# Mutating a nanobody against an arthropod sulfiredoxin

Target sulfiredoxin: MDTTVHSAGINETHLVPMSVIQRPIPSVLDEQKVQSLMETIKNEASEEEVPPIDLLWITGSEGGDYYFSFGGCHRFEAYKRLQRPTIKAKLVKSTLGDLYHYMGSSAPKYLA

Starting nanobody (numbered sequentially, not by an antibody scheme): QLQLVESGGGLVQAGGSMRLSCAASGFSIIATMGWHRQAPGKQRELVAKISFGLTLYDDSVKGRFTISRDNTKNTVYLQMNSLKVEDTAVYYCAADRNDRYGPTVYWGQGTQVTVSS

Every structure and outcome here is a computational prediction, not a measurement.

## 1. L54A

Binder L54 sits in CDR2. Its contacts are unknown because the starting design cannot be placed reliably on the target. Against the target, the L54A variant is predicted to perform far better than the start, and it becomes the incumbent.

A54 nestles against target H14 and L91. The small side chain probably lets CDR2 settle close to these strand residues.

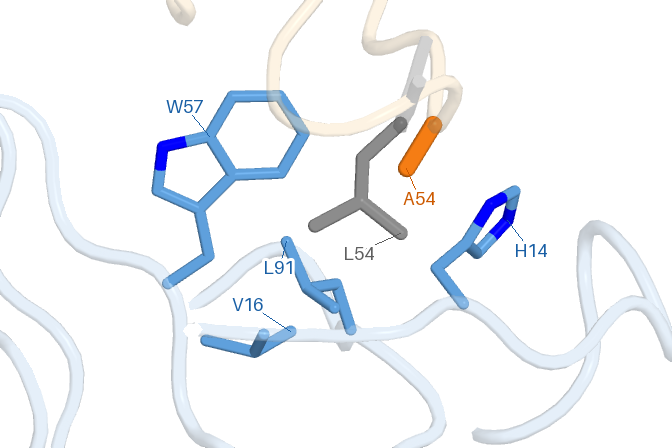
L54A, with the old side chain in gray, the new one in orange, and target H14, V16, W57 and L91 in blue. Here and below, any dashes link polar atoms that lie close in one sampled model; a bond that most other predictions lack is treated as absent in the text.

## 2. D99L

Binder D99, in CDR3, only grazes target S19 and V20. The D99L variant shows poorer predicted binding, so the incumbent stays.

L99 finds no lasting contact. A large hydrophobic side chain may suit this peripheral loop position poorly, though such faint contacts explain little.

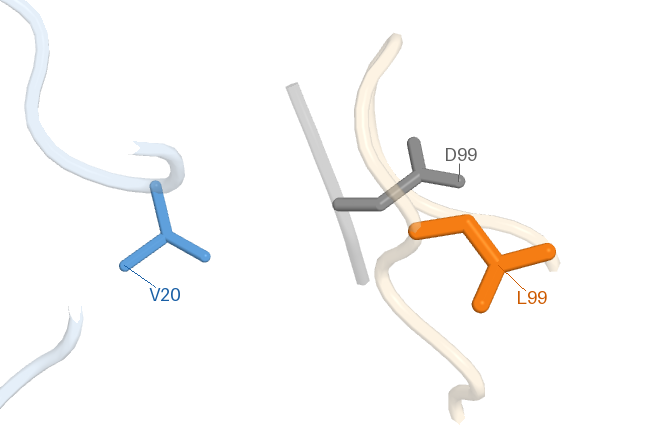
D99L, shown with target V20.

## 3. T32S

In CDR1, binder T32 rests against target D65 and hydrogen-bonds to Y67. With T32S, modelled binding appears enhanced, and the mutation joins L54A in the incumbent.

S32 hydrogen-bonds to target D65 instead. Losing the methyl group may free the hydroxyl to face this acidic residue.

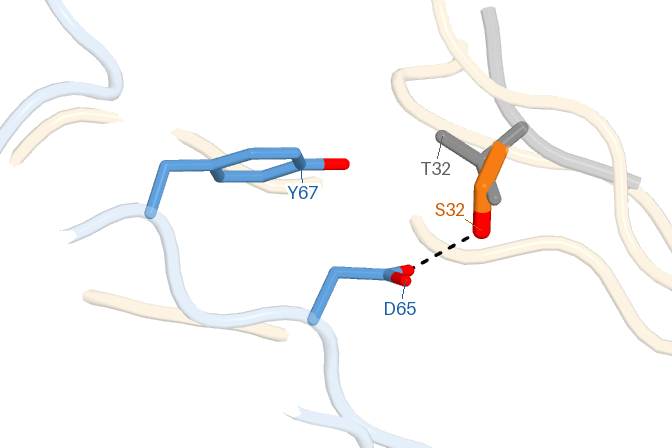
T32S with target D65 and Y67.

## 4. A31E+S51A

Binder A31 in CDR1 brushes target Y67, while binder S51 in CDR2 lies against target W57 and hydrogen-bonds to Y67. Versus the incumbent, A31E+S51A is predicted to be the stronger binder. Both mutations are carried forward.

E31 has no consistent partner, and A51 keeps the packing on target W57 without the hydrogen bond. Elsewhere, binder D59 gains a salt bridge to target K93. A methyl group plausibly suits the tryptophan ring, but neither mutation can be credited alone.

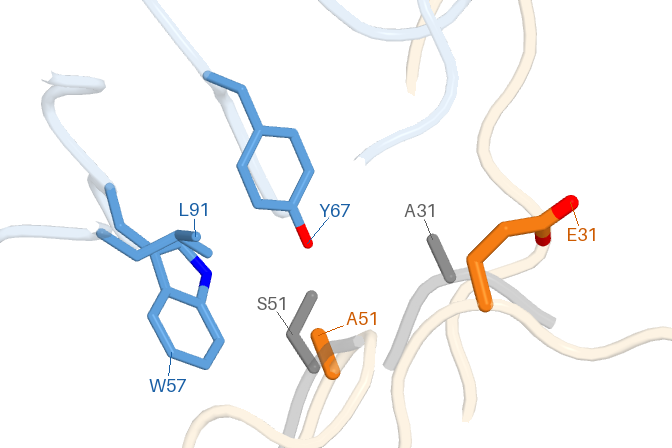
A31E+S51A with target W57, Y67 and L91.

## 5. F52Y+D99T

Binder F52 in CDR2 makes a backbone hydrogen bond to target H14 and packs among V16, P17, V20 and Y67. Binder D99 skims target S19 and V20. F52Y+D99T appears inconsequential for predicted binding and is not kept.

Y52 retains every partner but target V20, T99 stays marginal, and binder R100 picks up target S19. Keeping an aromatic ring probably preserves most of the fit.

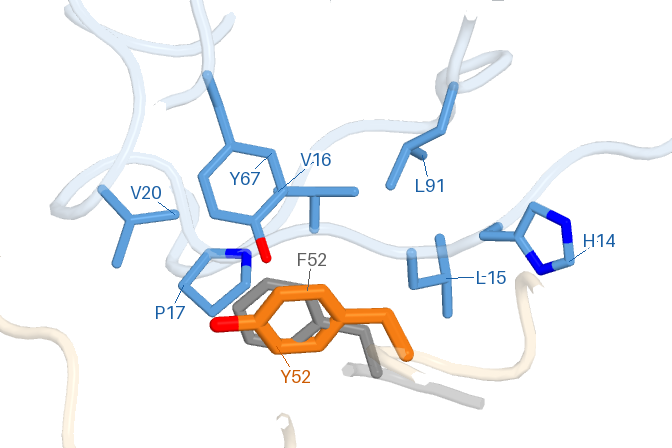
F52Y with target residues including H14, V16, P17, V20 and Y67.

## 6. T55L+P103W

Binder T55 in CDR2 hardly reaches target W57, while binder P103 in CDR3 sits against target G64 and Y66. The T55L+P103W variant is predicted to perform far worse than the incumbent and is dropped.

L55 remains peripheral, but W103 contacts target V20 instead, and binder N98 loses both its V20 contact and its hydrogen bond to the target D65 backbone. The bulky tryptophan may rearrange CDR3, although the pair does not isolate it.

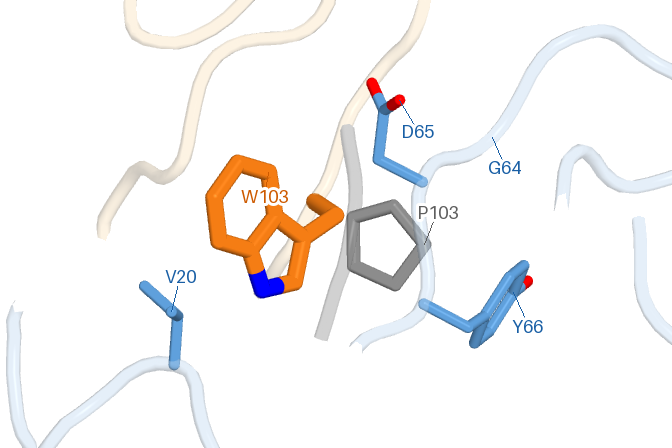
P103W with target V20, G64, D65 and Y66.

## 7. K49V

Binder K49 in CDR2 runs along target W57, T59 and D65, hydrogen-bonds to T59 and the G63 backbone, and forms a salt bridge with D65. The K49V variant shows much poorer computed binding and is discarded.

No reliable binding mode emerges. Valine presumably lacks both the reach and the charged tip those interactions need.

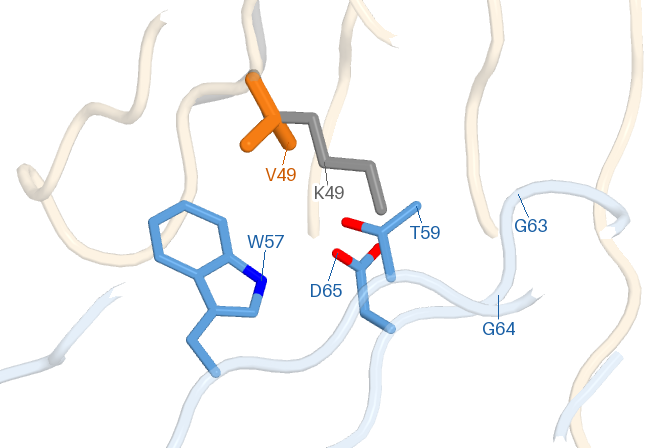
K49V overlaid on the earlier design's pose, with target W57, T59, G63, G64 and D65.

## 8. F52N

Binder F52 covers the hydrophobic patch of target V16, P17, V20 and Y67. With F52N, predicted binding appears greatly diminished, so phenylalanine stays.

N52 keeps the backbone bond to target H14 and hydrogen-bonds to Y67, but packs only against V16. Binder A54 shifts from target L91 to W57, and binder D59 loses its salt bridge. The new hydrogen bond seems a poor trade for burying a ring.

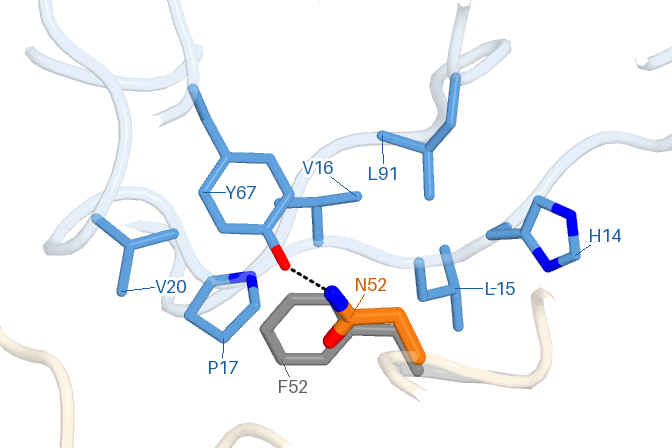
F52N with target residues including H14, V16, P17, V20 and Y67.

## 9. D96H

Binder D96 in CDR3 leans on target D65 and hydrogen-bonds to its backbone, bringing like charges close. Versus the incumbent, D96H is expected to be by far the weaker binder, and it is set aside.

H96 contacts target G64 and hydrogen-bonds to D65 and the G63 backbone, while binder A54 gains target W57. However, binder N98 loses its bond to the target D65 backbone. The larger ring may disturb CDR3 enough to outweigh any relief from repulsion.

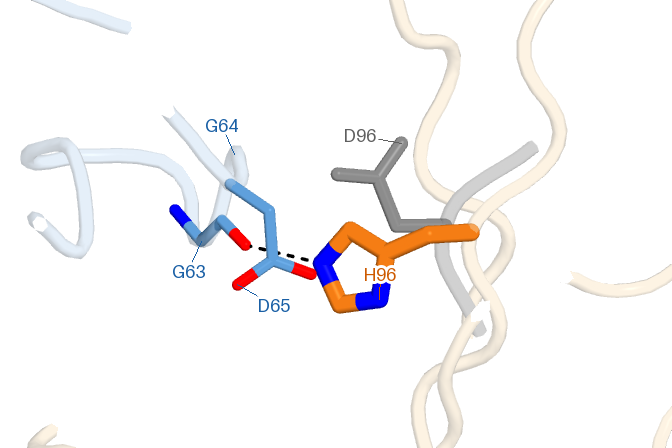
D96H with target G63, G64 and D65.

## 10. K49H

Binder K49 links target W57, T59, G63 and D65. In the prediction, K49H appears highly detrimental to binding, and lysine is retained.

The mutant has no trustworthy placement. Histidine can donate hydrogen bonds, but it is shorter and mostly neutral, so it probably cannot replace the salt bridge.

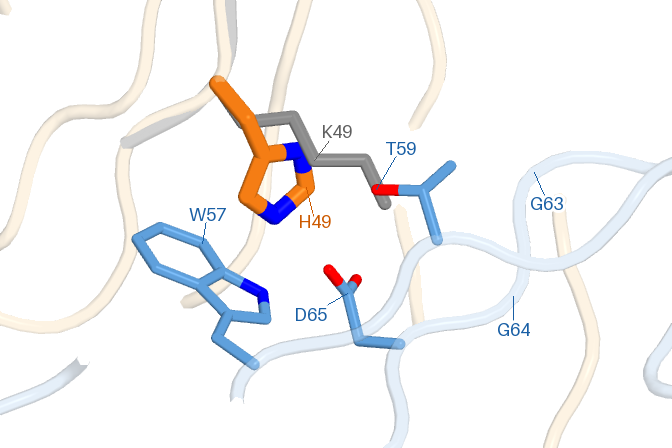
K49H overlaid on the earlier design's pose, with target W57, T59, G63, G64 and D65.

## 11. A54L

This mutation restores the starting residue. In the incumbent, binder A54 touches target H14 and L91 and makes a backbone hydrogen bond to H14. The A54L variant is modelled as performing far worse, so alanine stays.

L54 still meets both target residues, but the hydrogen bond is gone. As mutant 1 suggested, the extra bulk probably holds CDR2 away from the strand.

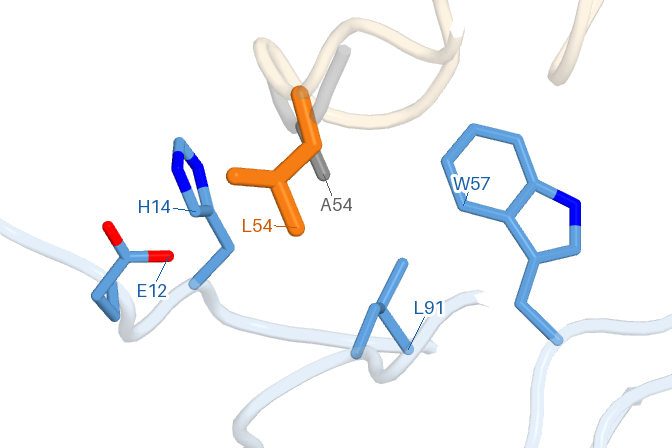
A54L with target E12, H14, W57 and L91.

## 12. P103S+V105I

In CDR3, binder P103 lies against target G64 and Y66, and binder V105 against target G63. The P103S+V105I variant shows much poorer predicted binding and is not adopted.

I105 keeps its contact, while S103 only skims target G64, D65 and Y66. Losing proline's rigidity and packing is a plausible cause, but the larger isoleucine could contribute.

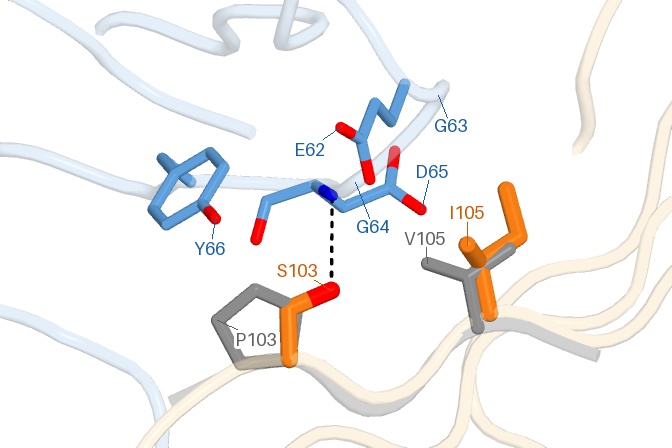
P103S+V105I with target E62 through Y66.

## 13. A51V+F52I

Binder A51 rests on target W57, and binder F52 on target V16, P17, V20 and Y67. With A51V+F52I, computed binding appears sharply diminished, and neither mutation is kept.

The complex is too uncertain to assign contacts. Adjacent β-branched residues may crowd CDR2, and the aromatic ring is also lost, but these effects cannot be separated.

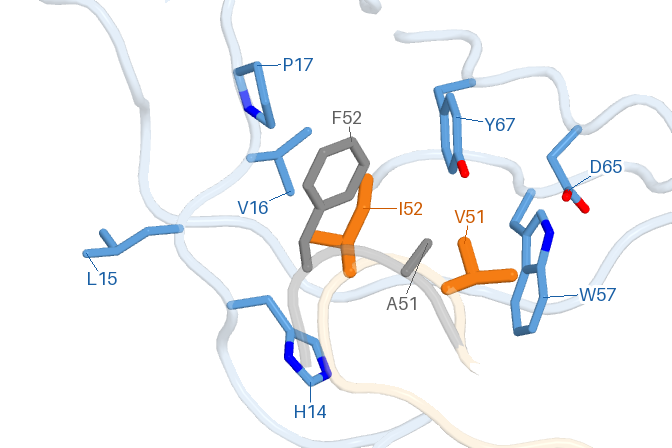
A51V+F52I with target residues including H14, V16, P17, W57 and Y67.

## 14. K49G+F52I

Binder K49 supplies the salt bridge to target D65, and binder F52 covers the patch around target V16. Versus the incumbent, K49G+F52I is predicted to be much the weaker binder, and it is dropped.

No dependable pose remains. Removing the lysine alone was already costly, so this result says little about isoleucine itself.

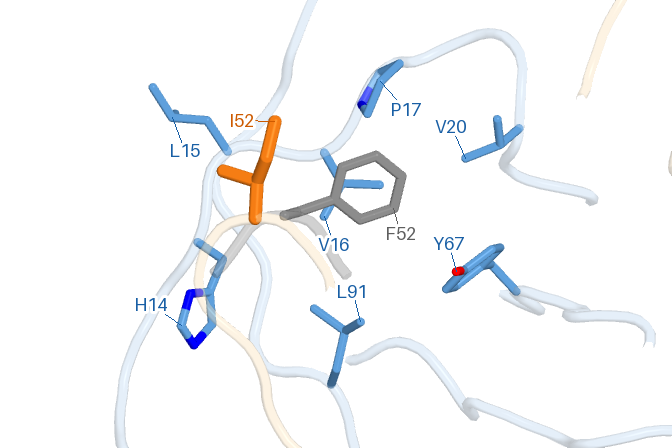
F52I overlaid on the earlier design's pose, with target residues including V16, P17, V20 and Y67.

## 15. D96N

Binder D96 bonds to the backbone of target D65 despite their shared negative charge. D96N appears to make little difference to modelled binding, so the incumbent stands.

N96 hydrogen-bonds to the target G63 and D65 backbones and contacts G64 and D65. Binder A54 gains target W57, while binder K49 loses its hydrogen bond to target T59. Taken with D96H, this suggests that size matters more than charge here.

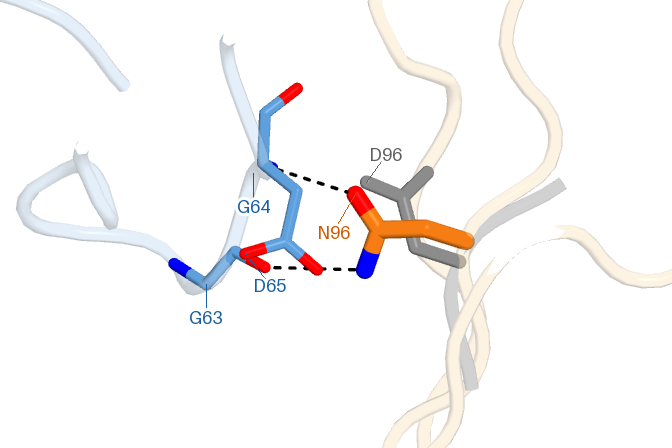
D96N with target G63, G64 and D65.

## 16. F52V

The ring of binder F52 spans target V16, P17, V20 and Y67. The F52V variant is predicted to fare far worse than the incumbent and is discarded.

It cannot be positioned with confidence. Hydrophobicity alone seems insufficient, since valine is probably too short to cover this patch.

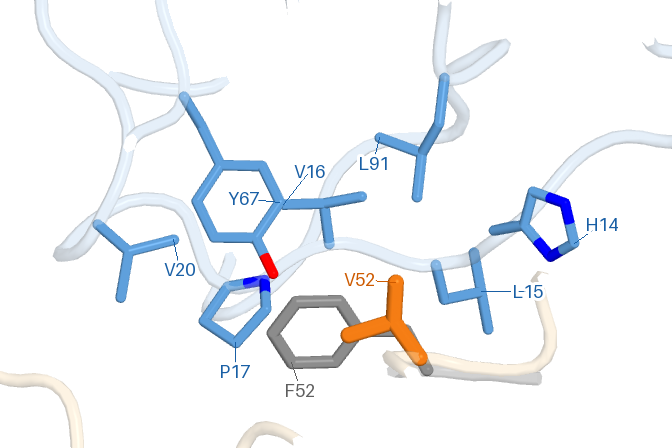
F52V with target residues including H14, V16, P17, V20 and Y67.

## 17. I50V

Binder I50 in CDR2 makes only glancing contact with target W57. The I50V variant shows essentially unchanged predicted binding and is not carried forward.

V50 is just as marginal, which likely explains the tolerance. Binder K49 loses its hydrogen bond to the target G63 backbone at no evident cost.

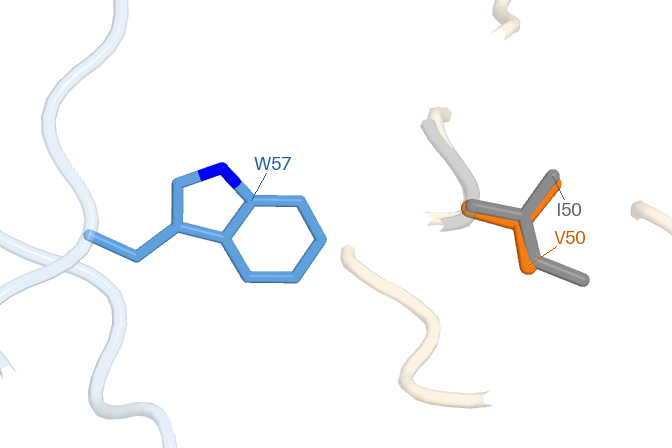
I50V with target W57.

## 18. D58A

Binder D58 in CDR2 lightly brushes target K93. With D58A, computed binding appears unaffected, and the incumbent remains.

A58 makes the same faint contact. The charge is probably dispensable because it is the neighboring binder D59 that pairs with target K93.

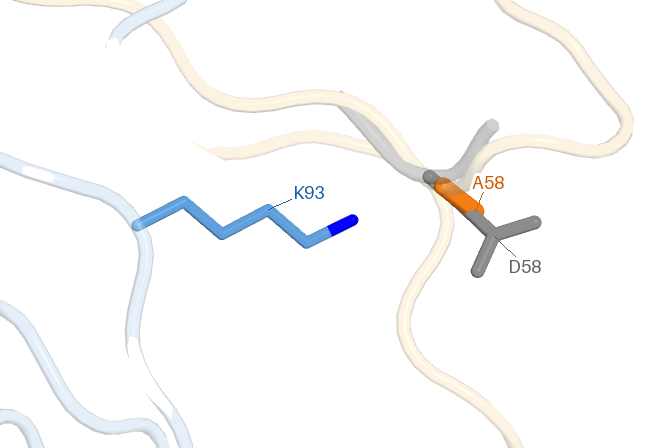
D58A with target K93.

## 19. S32I+K49L

Binder S32 hydrogen-bonds to target D65, while binder K49 pairs with the same residue and also touches target W57, T59 and G63. Versus the incumbent, S32I+K49L is expected to bind far more weakly, and it is rejected.

No convincing complex forms in the prediction. Neither new side chain can offer target D65 a polar partner, though the other lysine mutants suggest that K49L could be enough to explain the drop.

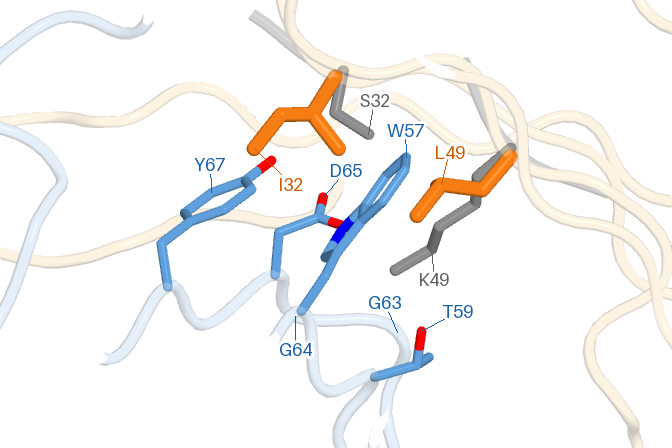
S32I+K49L overlaid on the earlier design's pose, with target residues including W57, T59, G63, D65 and Y67.

## The final design and what the target wants

The best design is mutant 4, which carries A31E+T32S+S51A+L54A. It has a confidently modelled interface and is predicted to bind far better than the start.

Final sequence: QLQLVESGGGLVQAGGSMRLSCAASGFSIIESMGWHRQAPGKQRELVAKIAFGATLYDDSVKGRFTISRDNTKNTVYLQMNSLKVEDTAVYYCAADRNDRYGPTVYWGQGTQVTVSS

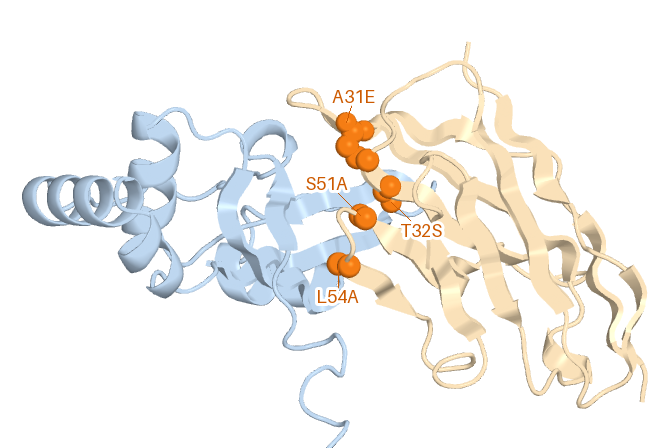
The final complex, with the target in pale blue, the binder in pale orange, and side chains that differ from the start as orange spheres.

The predictions favor an interface anchored by CDR2. Binder position 49 wants lysine, whose long chain and positive tip engage target W57, T59, G63 and D65. Binder position 52 wants an aromatic ring over target V16, P17, V20 and Y67, with phenylalanine retained and tyrosine apparently tolerated. Alanine at binder position 54 suits the close approach to target H14 and L91, and alanine at 51 fits against target W57, although it was never tested alone.

Around that core, the predictions favor serine at binder position 32 and a compact aspartate or asparagine at 96, both facing target D65. Binder N98, P103 and V105 hold CDR3 against target V20 and the stretch from G63 to Y66, while binder L56, Y57 and D59 engage target K93. Binder positions 50 and 58 accept the smaller residues tried, without gain.

On the binder, the predictions argue against replacing K49, removing the ring at 52, adding bulk at 54 or 96, and placing leucine at 99. Replacing P103 also looks risky, though that evidence comes only from paired mutations.